The starting design is an 81-residue helical minibinder. Its target is a CO dehydrogenase flavoprotein C-terminal domain-containing protein from Streptomycetaceae, possibly just one domain of it.

Starting binder: SRKRYFRLARELVKLLKKYAKSLPPSKRAAKLARRVKKLEKAFKEYAKALKSGDEKRIRKALKRFFKRLGKVEPLVFAPLD

Target: MDQDAVMRAKVLLLGANRRVVRGPRGLSAYRVLTGVNPEVYGSKLVKVLVEAGRSPRVAELPQARVALLEEAVAVARGLSPANPYRARMLALAVAALDEEQGASETS

Backbone model:
């Protein structure tokens, strides 16, 4: 893992002064940081991935939406059972993926 | 690379101090303030070690800085809601 990229991601997140930094900047930073410390950053990565899957940016891209939501499920599943946010994040990600796949089946 | 990393670490400590001061009083805020104070001390030692050029001192100071940073990160970046 690139040590400078890890530090830049931390500076970006803190400098934004938000509880959750959403959108492409947050997504990029949380992906980097979850790679080295999933227990601290992974729950927010799940939130940002689910929101990215609902954004106008992928409104006409169902394969991109599913990919983002599948990543969210995988991140949540990868959290330690001892992580207090795991169950809620997994439920959030699974529900979002099920909703997306249910919509795809009805069309 | 060493100069760029030092500037990033300096900025991170500055932002963490600002964030910690912005929080309303709480047990978590008090714990964060104490950990950020220790982190700043470790950063100052890292800065001194870099100035000295002593590679063993630099590695030791950086290891300590990372240890202190690891104790701060959950209080800042983990979900609270």
């Amino acid at each position: 893992m690139d040590q400078d990229a890890v530090m830049r991601a931390k500076v970006l997140l803190l400098g934004a002064n938000r509880r959750v930094v959403r959108g492409p900047r947050g997504l990029s930073a949380y992906r980097v940081l979850t790679g080295v410390n999933p227990e601290v950053y992974g729950s927010k990565l799940v939130k940002v991935l689910v929101e990215a899957g609902r954004s106008p940016r992928v409104a006409e891209l169902p394969q991109a939406r599913v990919a983002l939501l599948e990543e969210a499920v995988a991140v949540a599943r990868g959290l330690s059972p001892a992580n207090p946010y795991r169950a809620r994040m997994l439920a959030l990600a699974v529900a979002a993926l099920d909703e997306e796949q249910g919509a795809s089946e009805t069309s | 690379s060493r100069k760029r990393y030092f500037r990033l670490a300096r900025e991170l400590v500055k932002l963490l101090k600002k964030y910690a001061k912005s929080l309303p009083p709480s047990k978590r805020a008090a714990k964060l303030a104490r950990r950020v104070k220790k982190l700043e001390k470790a950063f100052k030692e890292y800065a001194k070690a870099l100035k000295s050029g002593d590679e063993k001192r630099i590695r030791k100071a950086l290891k300590r800085f990372f240890k202190r940073l690891g104790k701060v990160e959950p209080l800042v970046f983990a979900p609270l809601d």

All structures and effects described here are computed, and none has been confirmed by experiment.

The binder's first helix lies along the target's stretch from Gln3 to Gly15. Its Arg4 forms a salt bridge with the target's Asp4, while its Tyr5, Leu8, Leu12, Leu15, Leu16 and Tyr19 line a largely hydrophobic strip that includes the target's Met7, Val11 and Leu14. The binder's third helix contributes Glu73, Pro74 and Phe77, around the target's Lys10, Leu13, Leu14, Val40 and Tyr41. In the tail, binder Pro79 rests against the target's Lys44 and Tyr85.

Each round makes one change to the binder and compares it with the running best, initially the starting design.

## Round 1: position 73

Problem: Predict how glutamine in place of Glu73 affects complex formation.

Solution: Complex formation is predicted to be strongly disfavoured. Glu73 forms a salt bridge with the target's Lys10 and a hydrogen bond to its Tyr41, whereas the variant has no reliable pose. Glutamine is similar in size but neutral, which suggests that the negative charge matters.

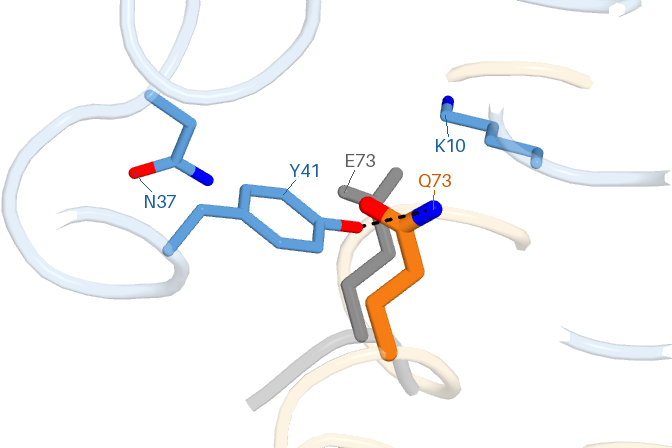
Glutamine (orange) replaces binder Glu73 (gray), with the target's Lys10, Asn37 and Tyr41 in blue. These views use one predicted model apiece and draw its polar contacts as dashes; the text counts only contacts that most of the models share.

## Round 2: position 77

Problem: Compared with the running best, does valine in place of Phe77 improve predicted binding?

Solution: No, predicted binding declines sharply. Phe77 nestles against the target's Leu13, Leu14 and Tyr41, and its backbone hydrogen-bonds to target Lys44. Valine keeps most of these partners and adds the target's Val40, but loses Leu13. It is probably too short to fill the space the ring occupies.

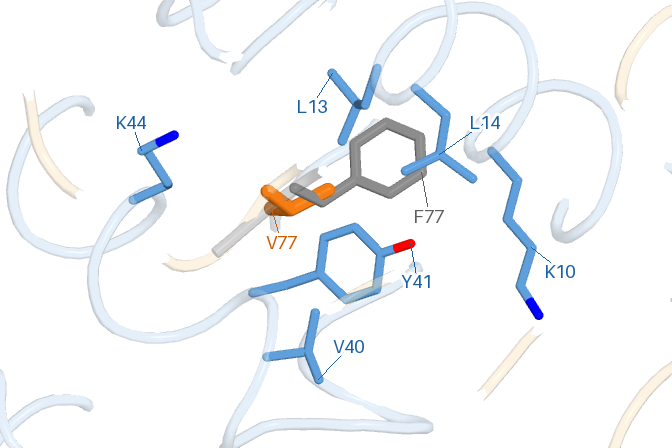
Valine replaces Phe77, shown with the target's Leu13, Leu14, Val40 and Tyr41.

## Round 3: position 77

Problem: Good or bad for predicted binding: aspartate in place of Phe77?

Solution: Very bad, by prediction. Aspartate touches and hydrogen-bonds to the target's Tyr41, but gives up both target leucines and the backbone bond to Lys44. A small, charged group seems poorly suited to this oily patch.

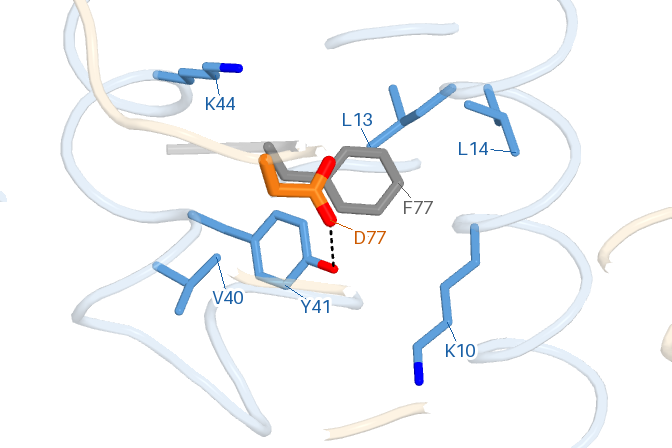
Aspartate replaces Phe77, shown with the target's Leu13, Leu14, Tyr41 and Lys44.

## Round 4: position 12

Problem: With glutamine in place of Leu12, is the design a tighter or looser binder than the running best?

Solution: It is predicted to be looser. Leu12 lies against the target's Met7, Lys10 and Val11, and glutamine exchanges Val11 for Leu14. The position stays in contact, so the likely cost is placing a polar amide among hydrophobic neighbours.

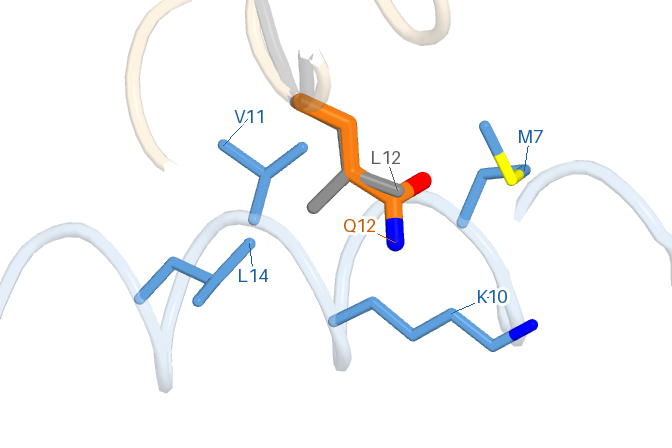
Glutamine replaces Leu12, shown with the target's Met7, Lys10, Val11 and Leu14.

## Round 5: position 19

Problem: Does arginine in place of Tyr19 improve or worsen binding?

Solution: Neither; the prediction looks neutral. The binder's tyrosine leans on the target's Leu14, while arginine hydrogen-bonds to that residue's backbone. One interaction may compensate for the other. Tyr19 stays in the running best.

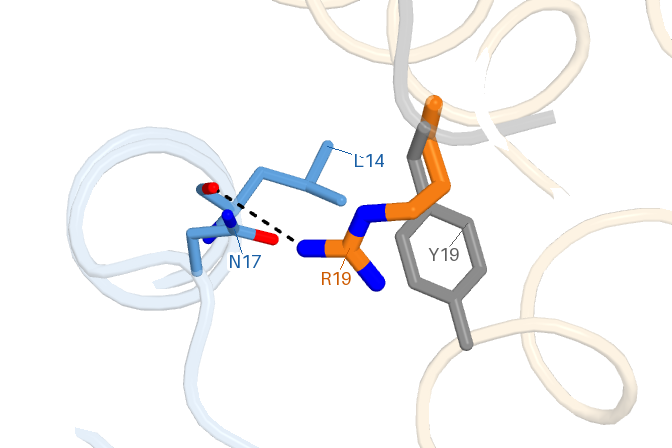
Arginine replaces Tyr19, shown with the target's Leu14 and Asn17.

## Round 6: position 77

Problem: If I introduce leucine in place of Phe77, does binding go down?

Solution: Yes, predicted binding drops, though less than with valine or aspartate. Leucine retains the target's Leu14 and Tyr41 and the backbone bond to Lys44, but misses Leu13. Hydrophobic bulk appears to help, with the aromatic ring fitting better still.

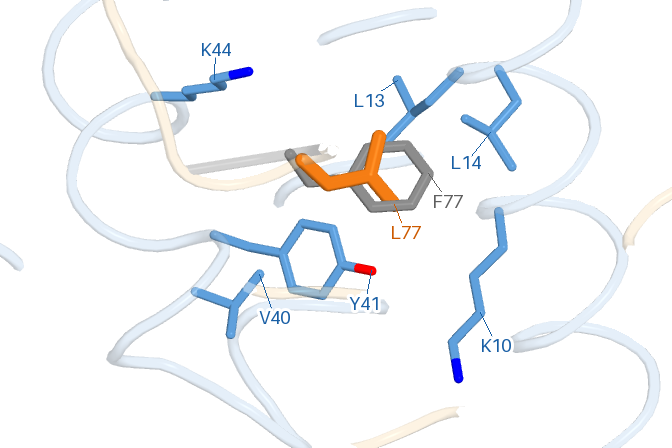
Leucine replaces Phe77, shown with the target's Leu13, Leu14, Tyr41 and Lys44.

## Round 7: position 73

Problem: Predict the effect of lysine in place of Glu73 on complex formation.

Solution: The complex is predicted to be strongly disfavoured, and the binder cannot be placed with confidence. Lysine would put a positive charge beside the target's Lys10. Repulsion is plausible, but neutral glutamine also fares badly, so losing the carboxylate may be enough.

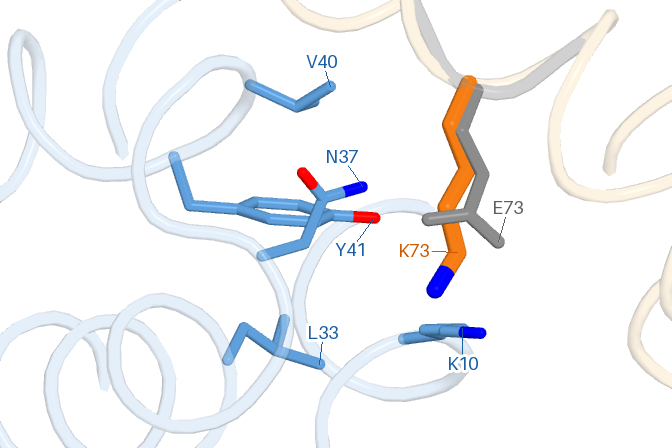
The variant with lysine in place of Glu73 is laid onto the earlier pose, beside the target's Lys10, Asn37 and Tyr41.

## Round 8: position 77

Problem: Does arginine in place of Phe77 improve on the running best?

Solution: No, predicted binding falls steeply. Arginine reaches toward the target's Asn17 and Arg19 and hydrogen-bonds to the backbone of its Leu14, leaving behind the ring's packing against Leu13, Leu14 and Tyr41. Length apparently cannot substitute for a hydrophobic fit.

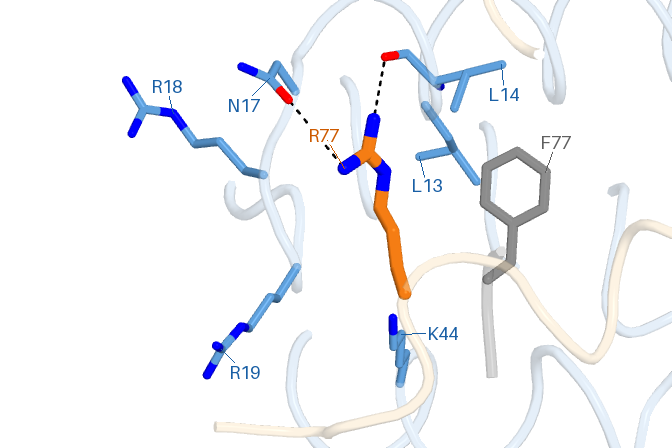
Arginine replaces Phe77 near the target's Leu14, Asn17 and Arg19, with the old binder laid onto the new pose.

## Round 9: position 81

Problem: Good or bad for binding: glutamate in place of Asp81?

Solution: Neither, according to the prediction. The binder's terminal aspartate only grazes the target's Arg19 and Arg88, and glutamate only grazes its Tyr85. With the charge preserved and contact so light, little seems to be at stake. Asp81 stays.

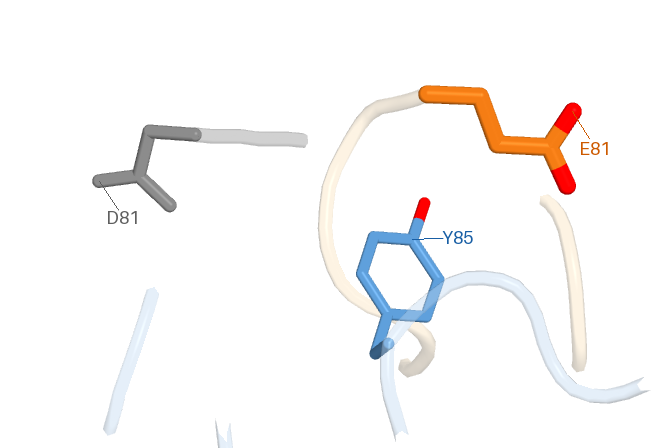
Glutamate replaces Asp81 near the target's Tyr85, with the old binder laid onto the new pose.

## Round 10: position 15

Problem: Does methionine in place of Leu15 give a tighter or looser binder than the running best?

Solution: Neither; predicted affinity is about the same. Leucine covers the target's Leu14 and Gly15, while methionine covers its Val11 and Leu14. Both are sizeable hydrophobic side chains and seem to do equivalent work. Leu15 stays.

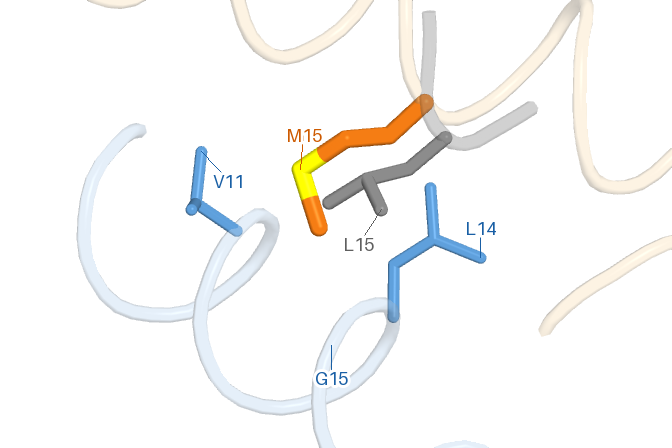
Methionine replaces Leu15, shown with the target's Val11, Leu14 and Gly15.

## Round 11: position 12

Problem: Does arginine in place of Leu12 improve or worsen binding?

Solution: It greatly worsens predicted binding, and no dependable pose emerges. Arginine would bring a long, positive side chain to where leucine meets the target's Met7, Lys10 and Val11. Together with the glutamine result, this suggests a site that dislikes polar groups.

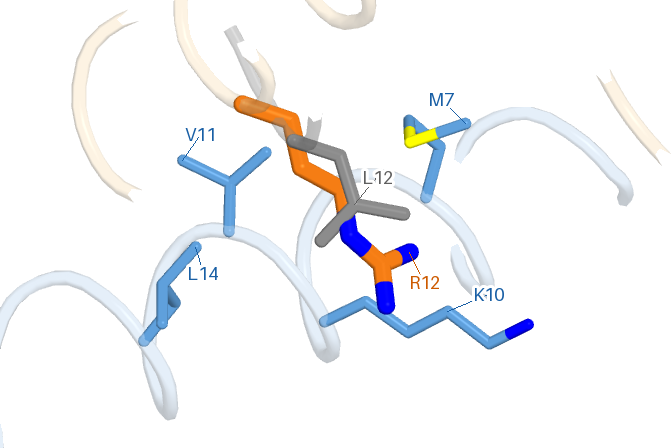
Arginine replaces Leu12, shown with the target's Met7, Lys10, Val11 and Leu14.

## Round 12: position 73

Problem: If I put leucine in place of Glu73, does binding go down?

Solution: Yes, predicted binding drops heavily, and the pose is again uncertain. Leucine's side chain can neither pair with the target's Lys10 nor hydrogen-bond to its Tyr41. Polar, positive and hydrophobic replacements all lose badly, pointing to the carboxylate as an anchor.

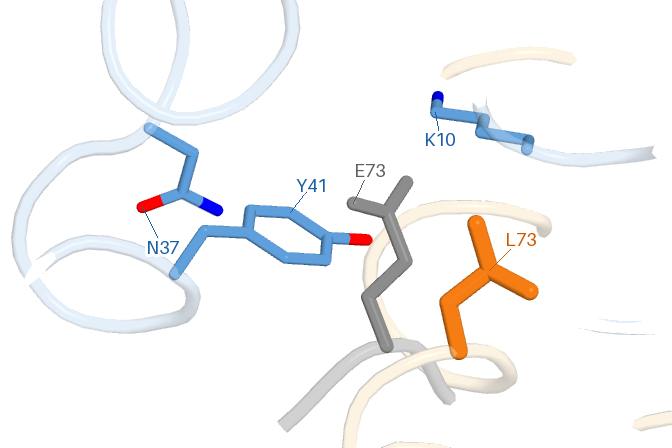
Leucine replaces Glu73, shown with the target's Lys10, Asn37 and Tyr41.

## Round 13: position 15

Problem: Predict what valine in place of Leu15 does to complex formation.

Solution: Complex formation is predicted to be disfavoured. Valine keeps the target's Leu14 but loses Gly15, without reaching Val11 as methionine does. Its shorter reach may be responsible, and its branching near the backbone also suits a helix less well.

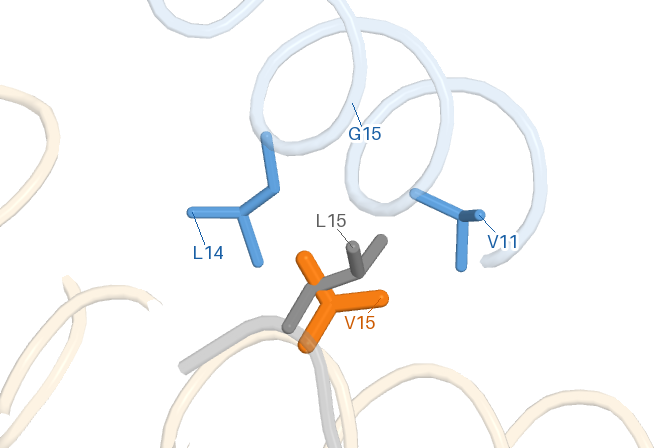
Valine replaces Leu15, shown with the target's Val11, Leu14 and Gly15.

## Round 14: position 78

Problem: Compared with the running best, does asparagine in place of Ala78 improve binding?

Solution: Yes, predicted binding improves, and this becomes the running best. Alanine brushes the target's Val40 and Lys44; asparagine also brushes its Glu39, Ser43 and Tyr85. The binder's tail shifts, with Pro79 hydrogen-bonding through the backbone to target Lys44, and Leu80 to target Tyr85. That shift also occurs in rounds 4 and 13, so the contacts do not clearly explain the gain.

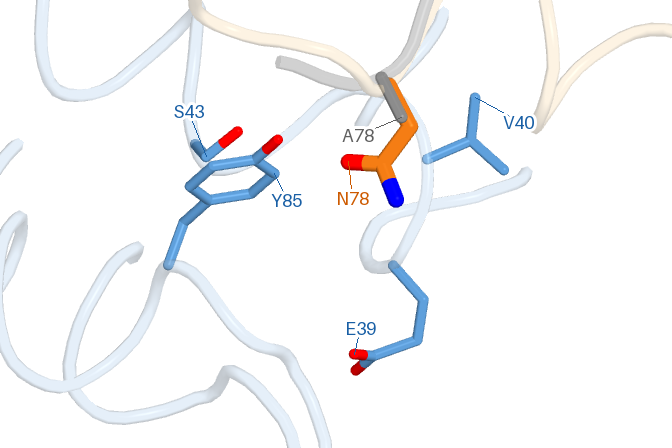
Asparagine replaces Ala78, shown with the target's Glu39, Val40, Ser43 and Tyr85.

## Round 15: position 69

Problem: Good or bad for binding: phenylalanine in place of Leu69?

Solution: Bad, by prediction, against the Asn78 design. Leucine scarcely meets the target's Met7 and Lys10, whereas phenylalanine presses against Lys10. Binder Glu73 loses its packing against that lysine and gains other contacts, so the ring may disturb this pairing.

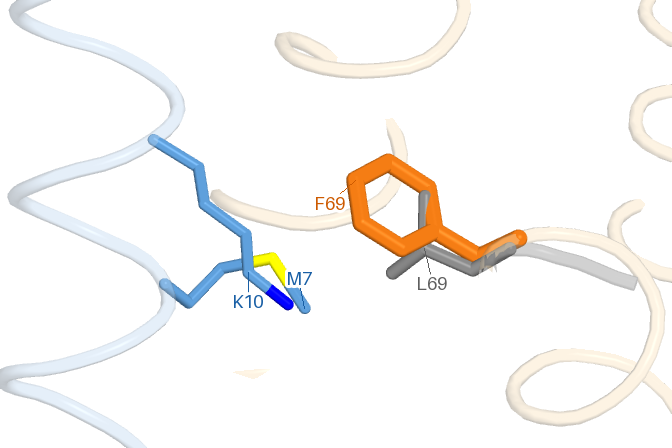
Phenylalanine replaces Leu69, shown with the target's Met7 and Lys10.

## Round 16: position 81

Problem: In the Asn78 design, does glutamate in place of Asp81 make binding tighter or looser?

Solution: Neither; predicted affinity roughly matches the running best. Asp81 now has a salt bridge with the target's Arg88 and a backbone hydrogen bond to its Arg19. Glutamate preserves both, so either acid appears to serve. Asp81 stays.

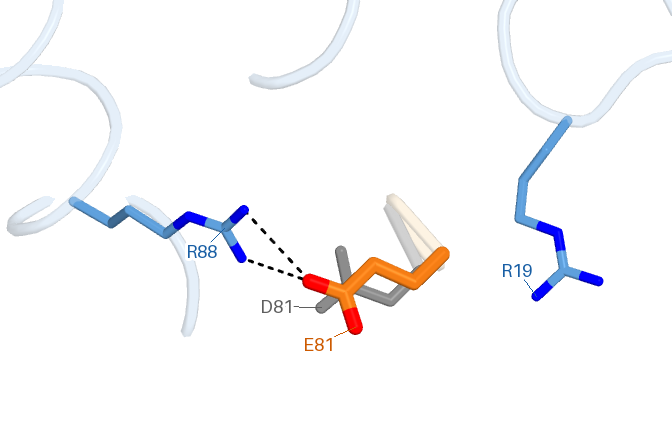
Glutamate replaces Asp81, shown with the target's Arg19 and Arg88.

## Round 17: position 78

Problem: Does methionine in place of Asn78 improve or worsen binding?

Solution: It improves predicted binding and is carried forward as the running best. Where asparagine makes only glancing contacts, methionine settles against the target's Val40, Pro84 and Tyr85. Both outdo alanine, suggesting spare room that a long, flexible, hydrophobic side chain fills better.

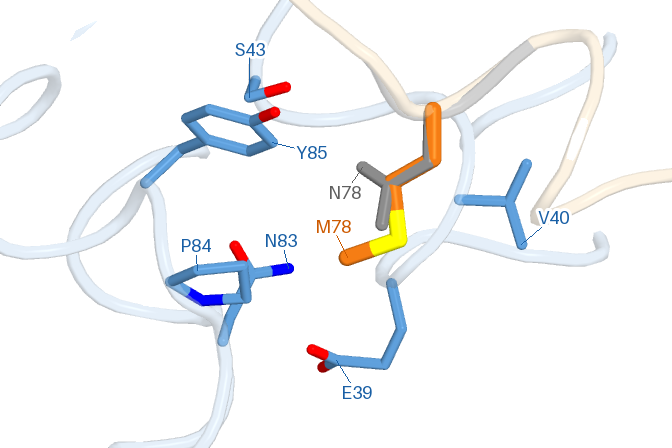
Methionine replaces Asn78, shown with the target's Val40, Pro84 and Tyr85.

## Round 18: position 8

Problem: If I introduce tryptophan in place of Leu8, does binding go down?

Solution: Yes, predicted binding drops relative to the Met78 design. Leucine rests on the target's Asp4, Met7 and Arg8. Tryptophan hydrogen-bonds to Asp4, keeps the other two and adds Val11, but binder Tyr5 loses touch with target Met7. The bulky ring may crowd its neighbours.

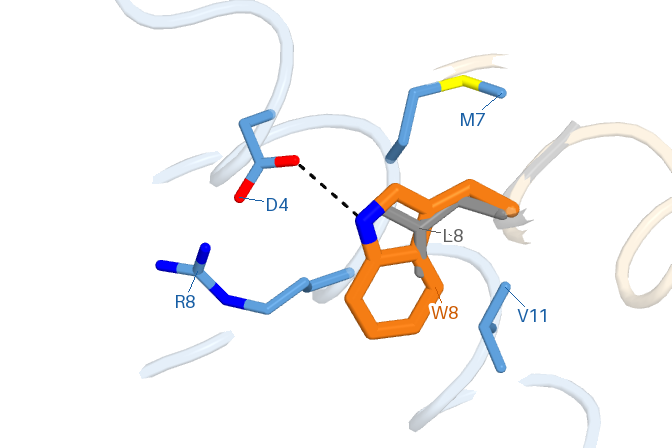
Tryptophan replaces Leu8, shown with the target's Asp4, Met7, Arg8 and Val11.

## Round 19: position 66

Problem: Predict how glutamine in place of Phe66 affects complex formation.

Solution: It is predicted to leave complex formation essentially unaffected. Both side chains merely skim the target's Gln3, so this position seems peripheral. A new backbone hydrogen bond from binder Ser1 to target Asp4 brings no evident benefit. Phe66 stays.

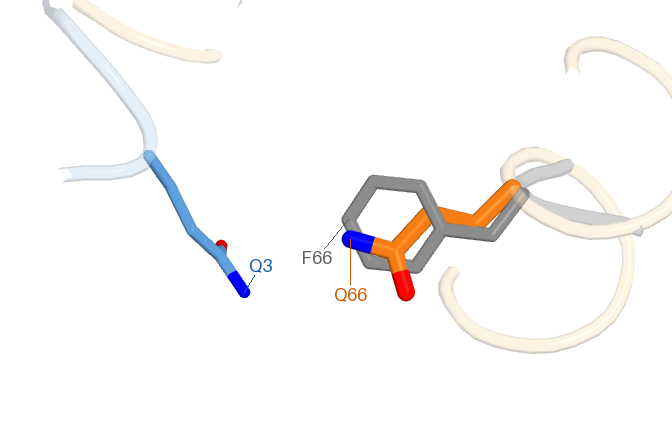
Glutamine replaces Phe66, shown with the target's Gln3.

## What the target favours

The best design overall differs from the start only by methionine in place of Ala78. It is predicted to bind far better, with a confidently modelled interface.

Final binder: SRKRYFRLARELVKLLKKYAKSLPPSKRAAKLARRVKKLEKAFKEYAKALKSGDEKRIRKALKRFFKRLGKVEPLVFMPLD

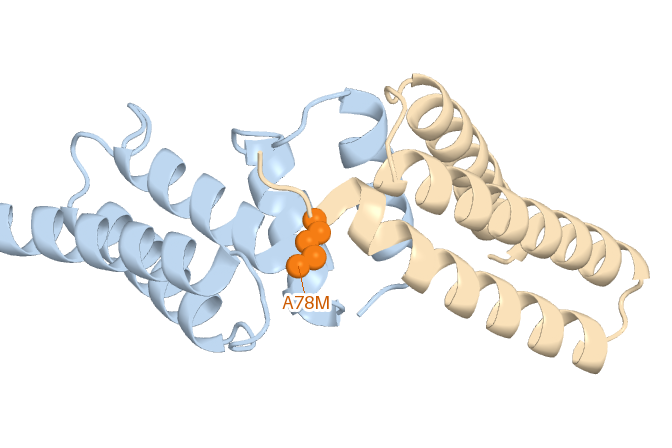
The final complex shows the target in pale blue, the binder in pale orange and the changed side chain, Met78, as orange spheres.

On the binder's third helix, the predictions favour glutamate at 73, paired with the target's Lys10 and Tyr41, and phenylalanine at 77, against its Leu13, Leu14 and Tyr41. They also favour methionine at 78, reaching the target's Val40, Pro84 and Tyr85.

On the first helix, they favour medium-sized hydrophobic side chains along the target's Met7, Val11 and Leu14: leucine at 8 and 12, and leucine or methionine at 15. The binder's edges look more forgiving, accepting arginine at 19, glutamine at 66 and either acid at 81.

The predictions argue against removing the negative charge at 73, putting smaller or charged residues at 77, making 12 polar, shortening 15 to valine, or adding bulky rings at 8 and 69.